# Reading a nanobody interface on a DUF721 protein

The target is a DUF721 domain-containing protein from Bacteroidales, and the binder is a nanobody (VHH).

Target sequence: MKKTEAQSIGEIIHEVFRRAGMETNEAEHRALYLWGEIVGAGVNRLTTQRYVADGGVMHVYIASGPLKNDLRFMRSSLISQLNAAVGTNAIKDLIIH

Starting nanobody: QVQLQESGGGLVQAGGSLRLSCAASGSITGLGIVTWYRQAPGKQREWVATMSKAGVIFYASSVEGRFTLSRDNAKNTVYLQMNSLKPEDTAVYYCNLILNLRLYWGQGTQVTVSS

Residues are numbered sequentially along each chain, not by an antibody scheme. All structures and binding effects here are computed, and none has been measured.

The site is mostly helical. One side presents target R30, Y33, L34, E37 and I38, which the binder meets chiefly with CDR2 and with I33 of CDR1. The other runs from target M74 through Q81, A84 and A85 to a loop at G87, and faces CDR3 and part of the framework.

Each variant is built on the best design so far, called the template, and compared with it.

## 1. S52L

Is the S52L variant worth pursuing for binding?

Prediction: No, it binds far worse. In CDR2, S52 hydrogen-bonds to target E37. Leucine lies against target Y33, L34 and E37 but has no hydroxyl to offer. Binder K53 also loses its hold on E37, and binder I33 leaves target L34. The new greasy contact apparently cannot repay the disrupted polar ones, so the starting design remains the template.

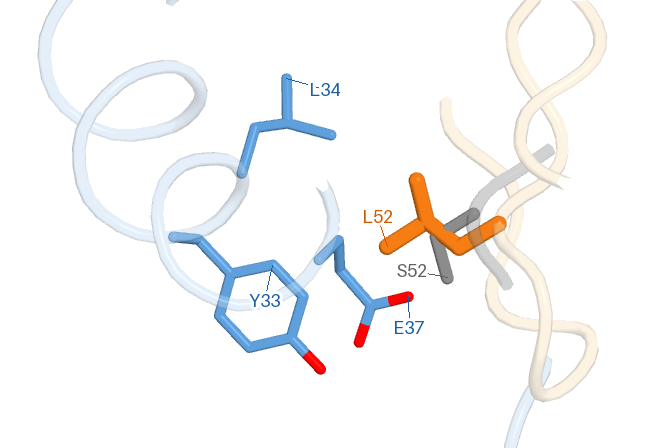
S52L beside target Y33, L34 and E37, with the old side chain gray, the new one orange and target residues blue. Each close-up shows one of several predicted models, with close polar atoms joined by dashes; the description keeps to bonds found in a majority of the models.

## 2. L103F

Would the L103F variant be preferred over the template for engaging the target?

Prediction: No, the template binds far better. L103 in CDR3 rests on target A84. With phenylalanine the nanobody docks differently, placing the ring against target L67, D70 and M74. The ring may fit the original spot poorly, though contacts from a different pose cannot establish that.

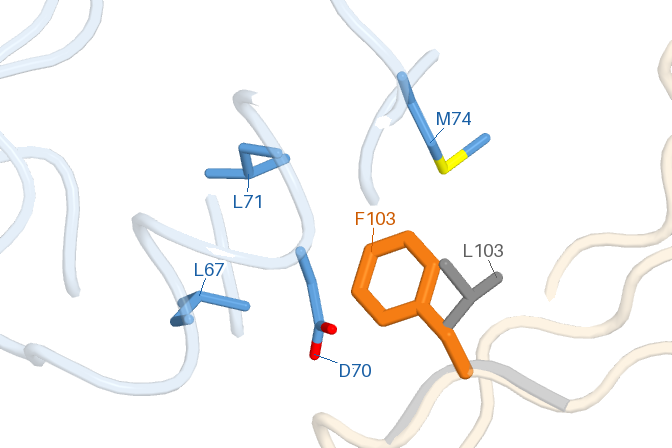
L103F with target L67, D70, L71 and M74, the old binder overlaid on the new pose.

## 3. F58W

Is F58W expected to increase the affinity of the binder for the target?

Prediction: Yes, an increase is expected. F58 in CDR2 lies against target R30 and Y33. Tryptophan keeps both and also reaches target L34, although binder V56 loses touch with Y33. The broader ring plausibly covers more of this helix face, where arginine, tyrosine and leucine all suit an aromatic partner. W58 joins the template.

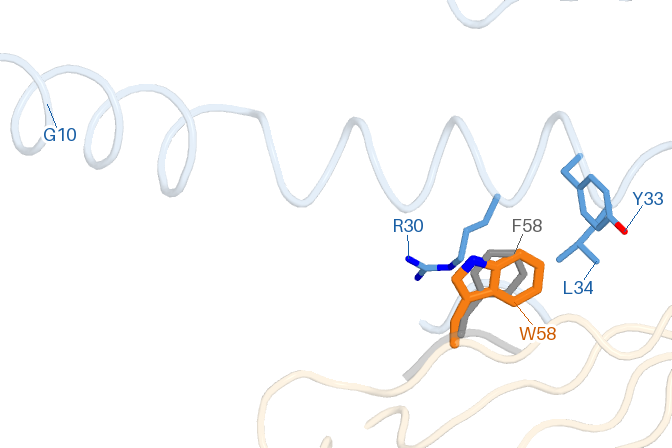
F58W with target R30, Y33 and L34.

## 4. I57K, I98V, R102Q

Would I57K, I98V and R102Q together likely compromise the binder's hold on the target?

Prediction: Unlikely; the hold would probably tighten. Position 57 in CDR2 has no lasting target contact before or after, and position 102 in CDR3 only grazes target Q81. V98, also in CDR3, keeps Q81 but gives up target A85. Meanwhile binder I33 gains contact with A85, and binder T35 hydrogen-bonds to its backbone.

The shorter valine may let CDR1 settle closer, but no substitution can be credited individually. All three enter the template.

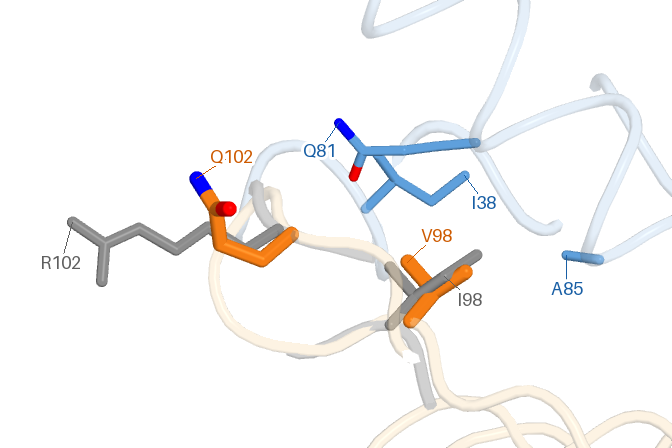
I98V and R102Q with target I38, Q81 and A85.

## 5. T35N, A54P, L103F

Is the variant with T35N, A54P and L103F worth pursuing for binding?

Prediction: No, it binds far worse, and no reliable pose emerges. In the template, T35 bonds to the backbone of target A85, the A54 backbone bonds to target E37, and L103 lies on target S80, Q81 and A84. Proline has no backbone NH to donate, and L103F has already fared badly alone, so there is more than one suspect.

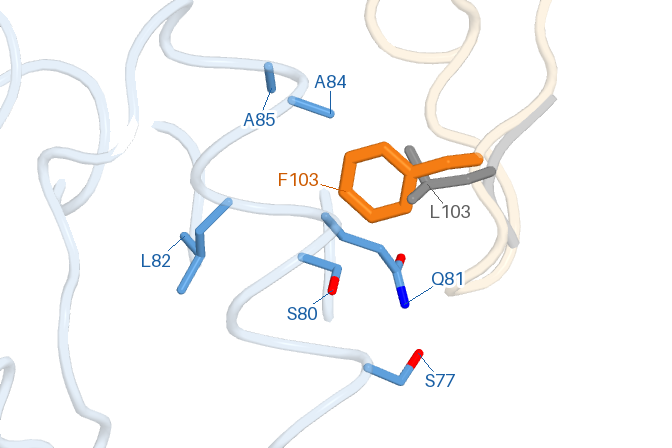
L103F overlaid on the template's pose, near target S80, Q81 and A84.

## 6. T50S, S52H, V98T

Would the variant with T50S, S52H and V98T be preferred over the template?

Prediction: No, the template binds far better, and the variant cannot be placed with confidence. T50 in CDR2 normally bonds to the backbone of target A85, S52 bonds to target E37, and V98 touches target Q81. T50S and V98T change size little, whereas histidine is much bulkier than serine. That makes S52H a plausible but unproven cause.

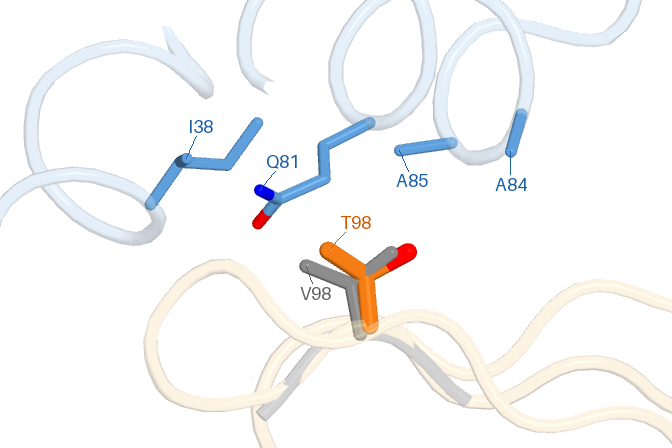
V98T overlaid on the template's pose, near target I38, Q81, A84 and A85.

## 7. W58F

Is W58F expected to increase affinity for the target?

Prediction: No; a decrease is expected. Phenylalanine retains target R30 and Y33 but no longer reaches L34, and binder T35 loses its bond to target A85. Tryptophan is thus favored in two backgrounds, which supports the idea that its extra reach matters. W58 stays.

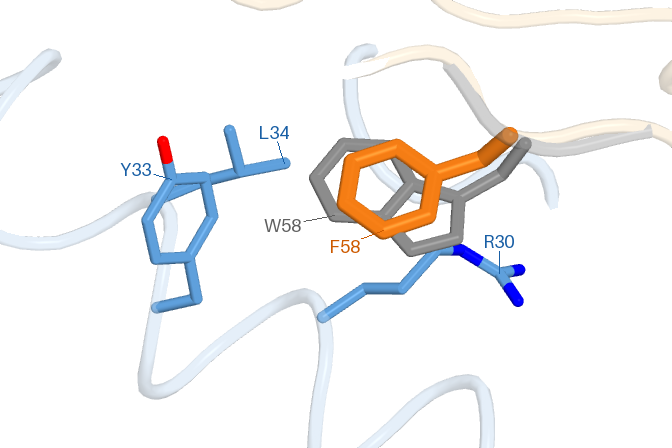
W58F with target R30, Y33 and L34.

## 8. A54K, W58Q, Q102E

Would A54K, W58Q and Q102E likely compromise the hold on the target?

Prediction: Yes, and probably severely. K54 preserves the backbone bond to target E37, and E102 still just brushes target Q81. Q58, however, keeps only target R30, giving up Y33 and L34. Binder T35 and Y37 gain contacts with target A84. Losing the aromatic surface is the likeliest cost, though the two charge changes may contribute.

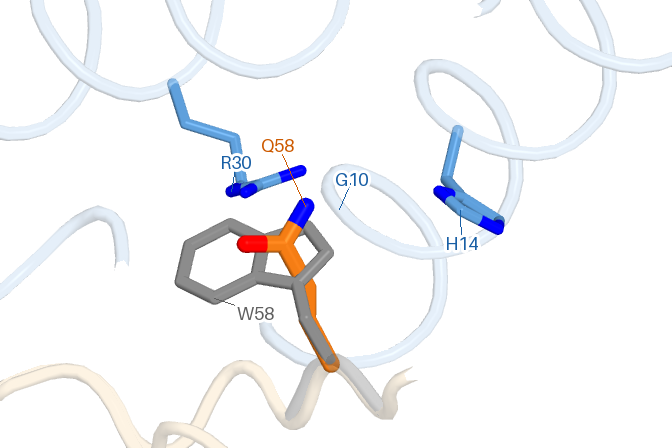
W58Q with target G10, H14 and R30, the old binder overlaid on the new pose.

## 9. S52I

Is the S52I variant worth pursuing for binding?

Prediction: No, it binds far worse. Isoleucine touches target Y33 and E37 but cannot replace the serine's hydrogen bond. Binder K53 loses its backbone bond to E37, T35 its bond to target A85, and W47 its contact with target R30. Binder Y37 and L101 pick up target A84 and V39, respectively. As with leucine, added bulk seems to unsettle the surrounding interface.

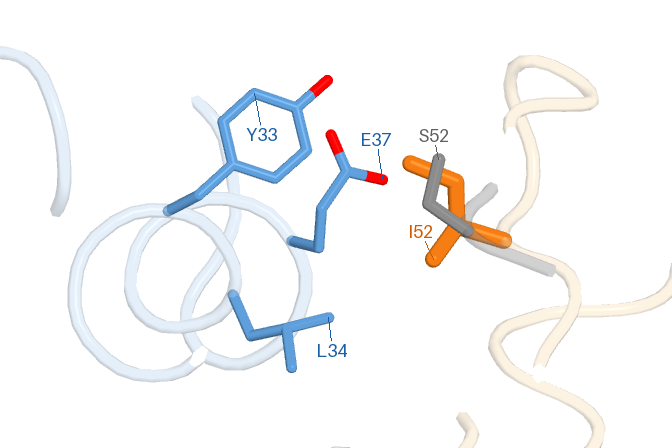
S52I with target Y33, L34 and E37.

## 10. I33S, S52F, V98R

Would the variant with I33S, S52F and V98R be preferred over the template?

Prediction: No, the template binds far better, and the variant has no dependable pose. Binder I33 ordinarily spans target L34, E37, I38 and A85, a largely nonpolar patch that serine is too small to cover. F52 removes the hydroxyl that meets E37, and R98 brings a long, charged chain where valine touched target Q81. Any of these could be responsible.

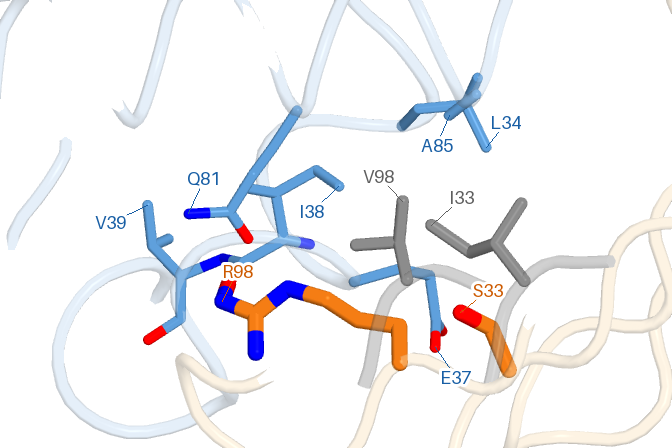
I33S and V98R with target L34, E37, I38, Q81 and A85.

## 11. S52K, K53R, A54V

Are S52K, K53R and A54V expected to increase affinity?

Prediction: No; a large decrease is expected. K52 forms a salt bridge with target E37 and lies along target Y33 and L34. But R53 keeps only its backbone bond to E37, and V54 makes no steady contact. Binder T35 and W47 lose target A85 and R30, respectively, while L101 gains target V39. An attractive charge pair apparently does not make up for a disturbed CDR2 fit.

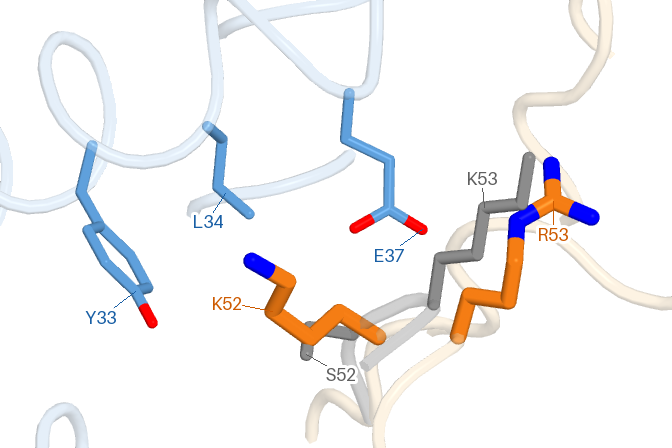
S52K and K53R with target Y33, L34 and E37, the old binder overlaid on the new pose.

## 12. T35F

Would T35F likely compromise the hold on the target?

Prediction: Yes, probably to a large degree, with no convincing pose remaining. T35 in CDR1 hydrogen-bonds to the backbone of target A85. Phenylalanine removes the hydroxyl and adds a ring where the two chains come close, so both lost bonding and crowding are reasonable explanations.

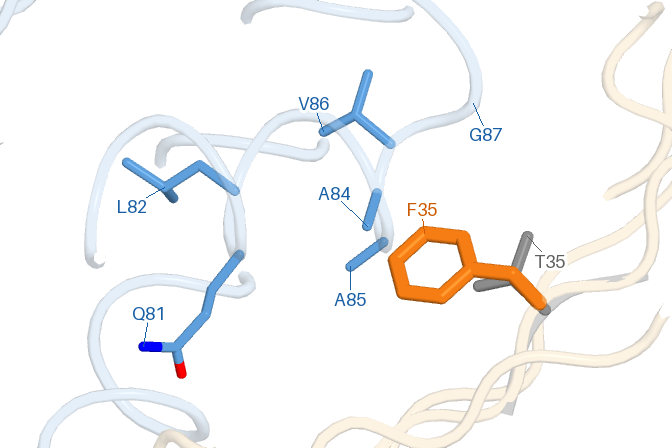
T35F overlaid on the template's pose, near target A84, A85 and V86.

## 13. I33L, A54L, N96T

Is the variant with I33L, A54L and N96T worth pursuing for binding?

Prediction: No, it binds far worse, and its placement is uncertain. I33L changes the branching of the side chain that covers target L34 and I38. A54L adds bulk where the binder backbone meets target E37, and N96T alters a CDR3 residue that barely reaches target A84. The template's contacts do not reveal which matters.

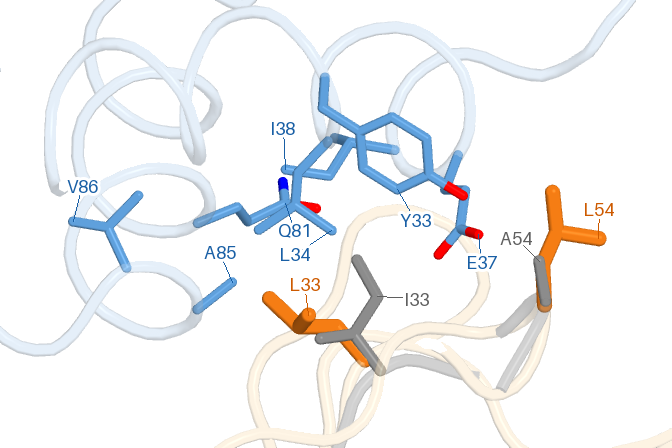
I33L and A54L overlaid on the template's pose, near target Y33, L34, E37 and I38.

## 14. S52R

Would the S52R variant be preferred over the template for engaging the target?

Prediction: No, the template binds far better. Arginine could in principle pair with target E37, yet the variant finds no trustworthy pose. Serine bonds to that glutamate from close range, and a long side chain probably lacks room, even with a complementary charge.

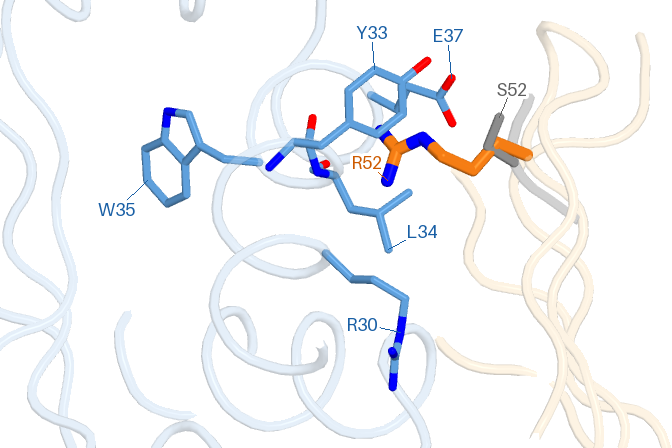
S52R overlaid on the template's pose, near target Y33, L34 and E37.

## 15. T35K, N96R, L101Q

Are T35K, N96R and L101Q expected to increase affinity?

Prediction: No; a large decrease is expected, with no well-defined pose. L101 in CDR3 sits against target I38 and M74 while its backbone bonds to target Q81, and glutamine is a polar substitute for that greasy contact. K35 and R96 put long, positive side chains where short ones faced target A85 and A84. These effects cannot be separated.

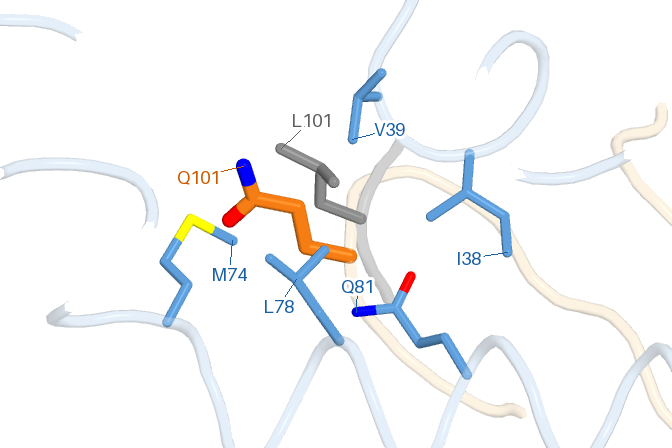
L101Q overlaid on the template's pose, near target I38, M74 and Q81.

## 16. T35I, S52T, N96D

Would T35I, S52T and N96D likely compromise the hold on the target?

Prediction: Yes, probably severely, and no pose is reliable. I35 cannot make threonine's bond to the backbone of target A85. T52 keeps a hydroxyl for target E37 but adds a methyl group, and D96 introduces a charge near target A84. With these companions, we cannot tell whether threonine alone would be tolerated at 52.

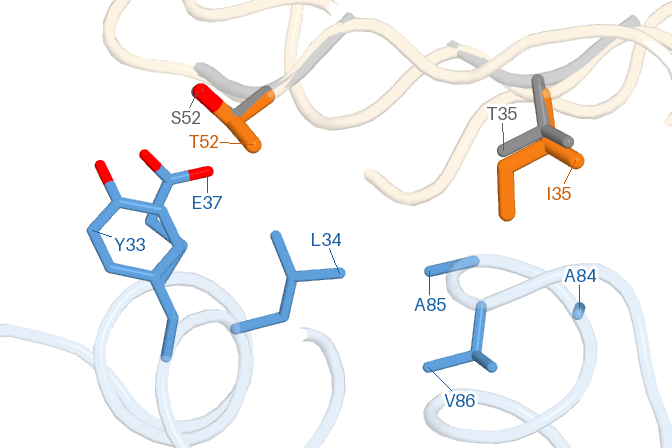
T35I and S52T overlaid on the template's pose, near target E37, A84 and A85.

## 17. S52N

Is the S52N variant worth pursuing for binding?

Prediction: No, it binds far worse and cannot be docked with confidence. Asparagine is polar and could donate a hydrogen bond to target E37, as serine does. Polarity alone therefore seems insufficient, and the size and geometry of the donor probably matter too.

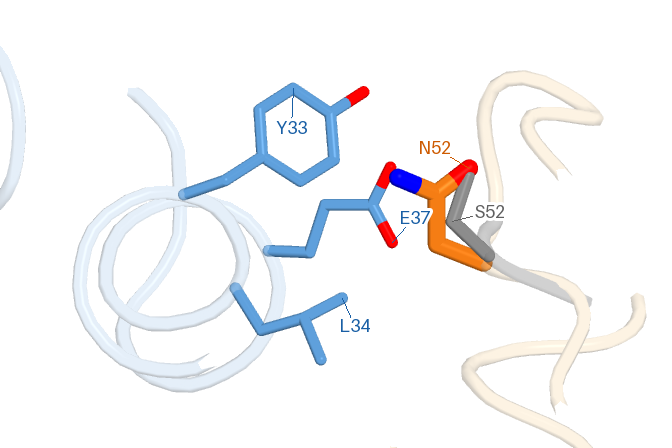
S52N overlaid on the template's pose, near target Y33, L34 and E37.

## 18. S52E, L101F, L103Y

Would the variant with S52E, L101F and L103Y be preferred over the template?

Prediction: No, the template binds far better. E52 lies against target Y33 and L34 but puts its negative charge next to target E37, and binder A54 loses its backbone bond there. F101 keeps target M74 and the bond to Q81, trading I38 for V39 and L78. Y103 keeps target S80 and Q81 but leaves A84, which binder Y37 now touches. Repulsion is a likely contributor, though the rings may also cost something.

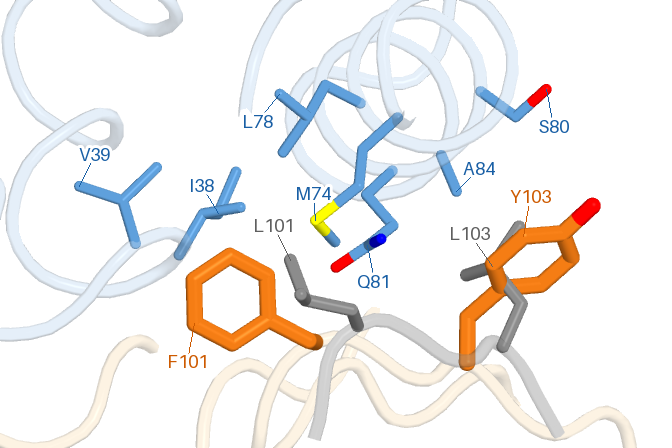
L101F and L103Y with target V39, M74, L78, S80 and Q81.

## 19. V98Y

Is V98Y expected to increase the affinity of the binder for the target?

Prediction: No; a large decrease is expected, and no credible pose is found. V98 makes a compact contact with target Q81. Isoleucine also sat here in earlier templates, but tyrosine's long, rigid ring probably needs more space than the position offers.

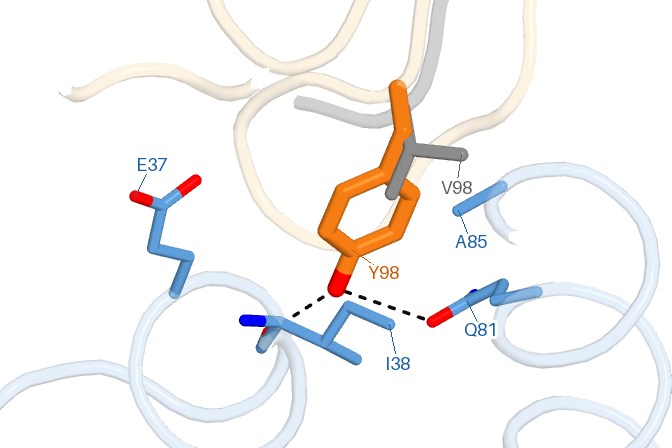
V98Y overlaid on the template's pose, near target E37, I38, Q81 and A85.

## What the target wants from a binder

The best design is variant 4, carrying I57K, F58W, I98V and R102Q. It is predicted to bind far better than the starting nanobody, with a confidently modelled interface.

Its sequence: QVQLQESGGGLVQAGGSLRLSCAASGSITGLGIVTWYRQAPGKQREWVATMSKAGVKWYASSVEGRFTLSRDNAKNTVYLQMNSLKPEDTAVYYCNLVLNLQLYWGQGTQVTVSS

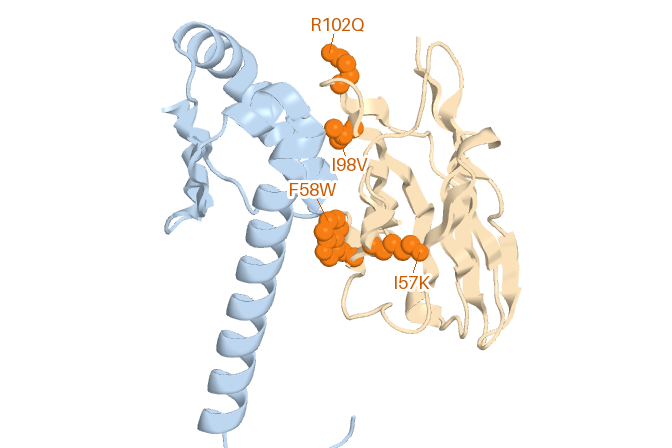
The whole final complex, with the target pale blue, the binder pale orange and side chains that differ from the start as orange spheres.

Around target E37, the predictions favor serine at binder position 52, supported by backbone hydrogen bonds from K53 and A54. Beside it, they favor tryptophan at 58, broad enough to cover target R30, Y33 and L34.

The target backbone at N83 to A85 is met by hydroxyl groups from binder T35, T50 and Y37, while framework W47 rests on target R30 and G87. Aliphatic side chains complete the favored interface: I33 over target L34 and I38, V98 against Q81, L101 on I38 and M74, and L103 along S80, Q81 and A84. Of these positions, 33, 50 and 101 change only in combinations, and 37 and 47 never change, so their needs are less certain.

Above all, the predictions argue against larger side chains at 52, whether greasy, polar or charged. They also disfavor rings at 35, 98 and 103, and a smaller side chain at 58. They favor a broad aromatic on the target's R30 to L34 face, and compact residues where the binder comes close to target E37 and A85.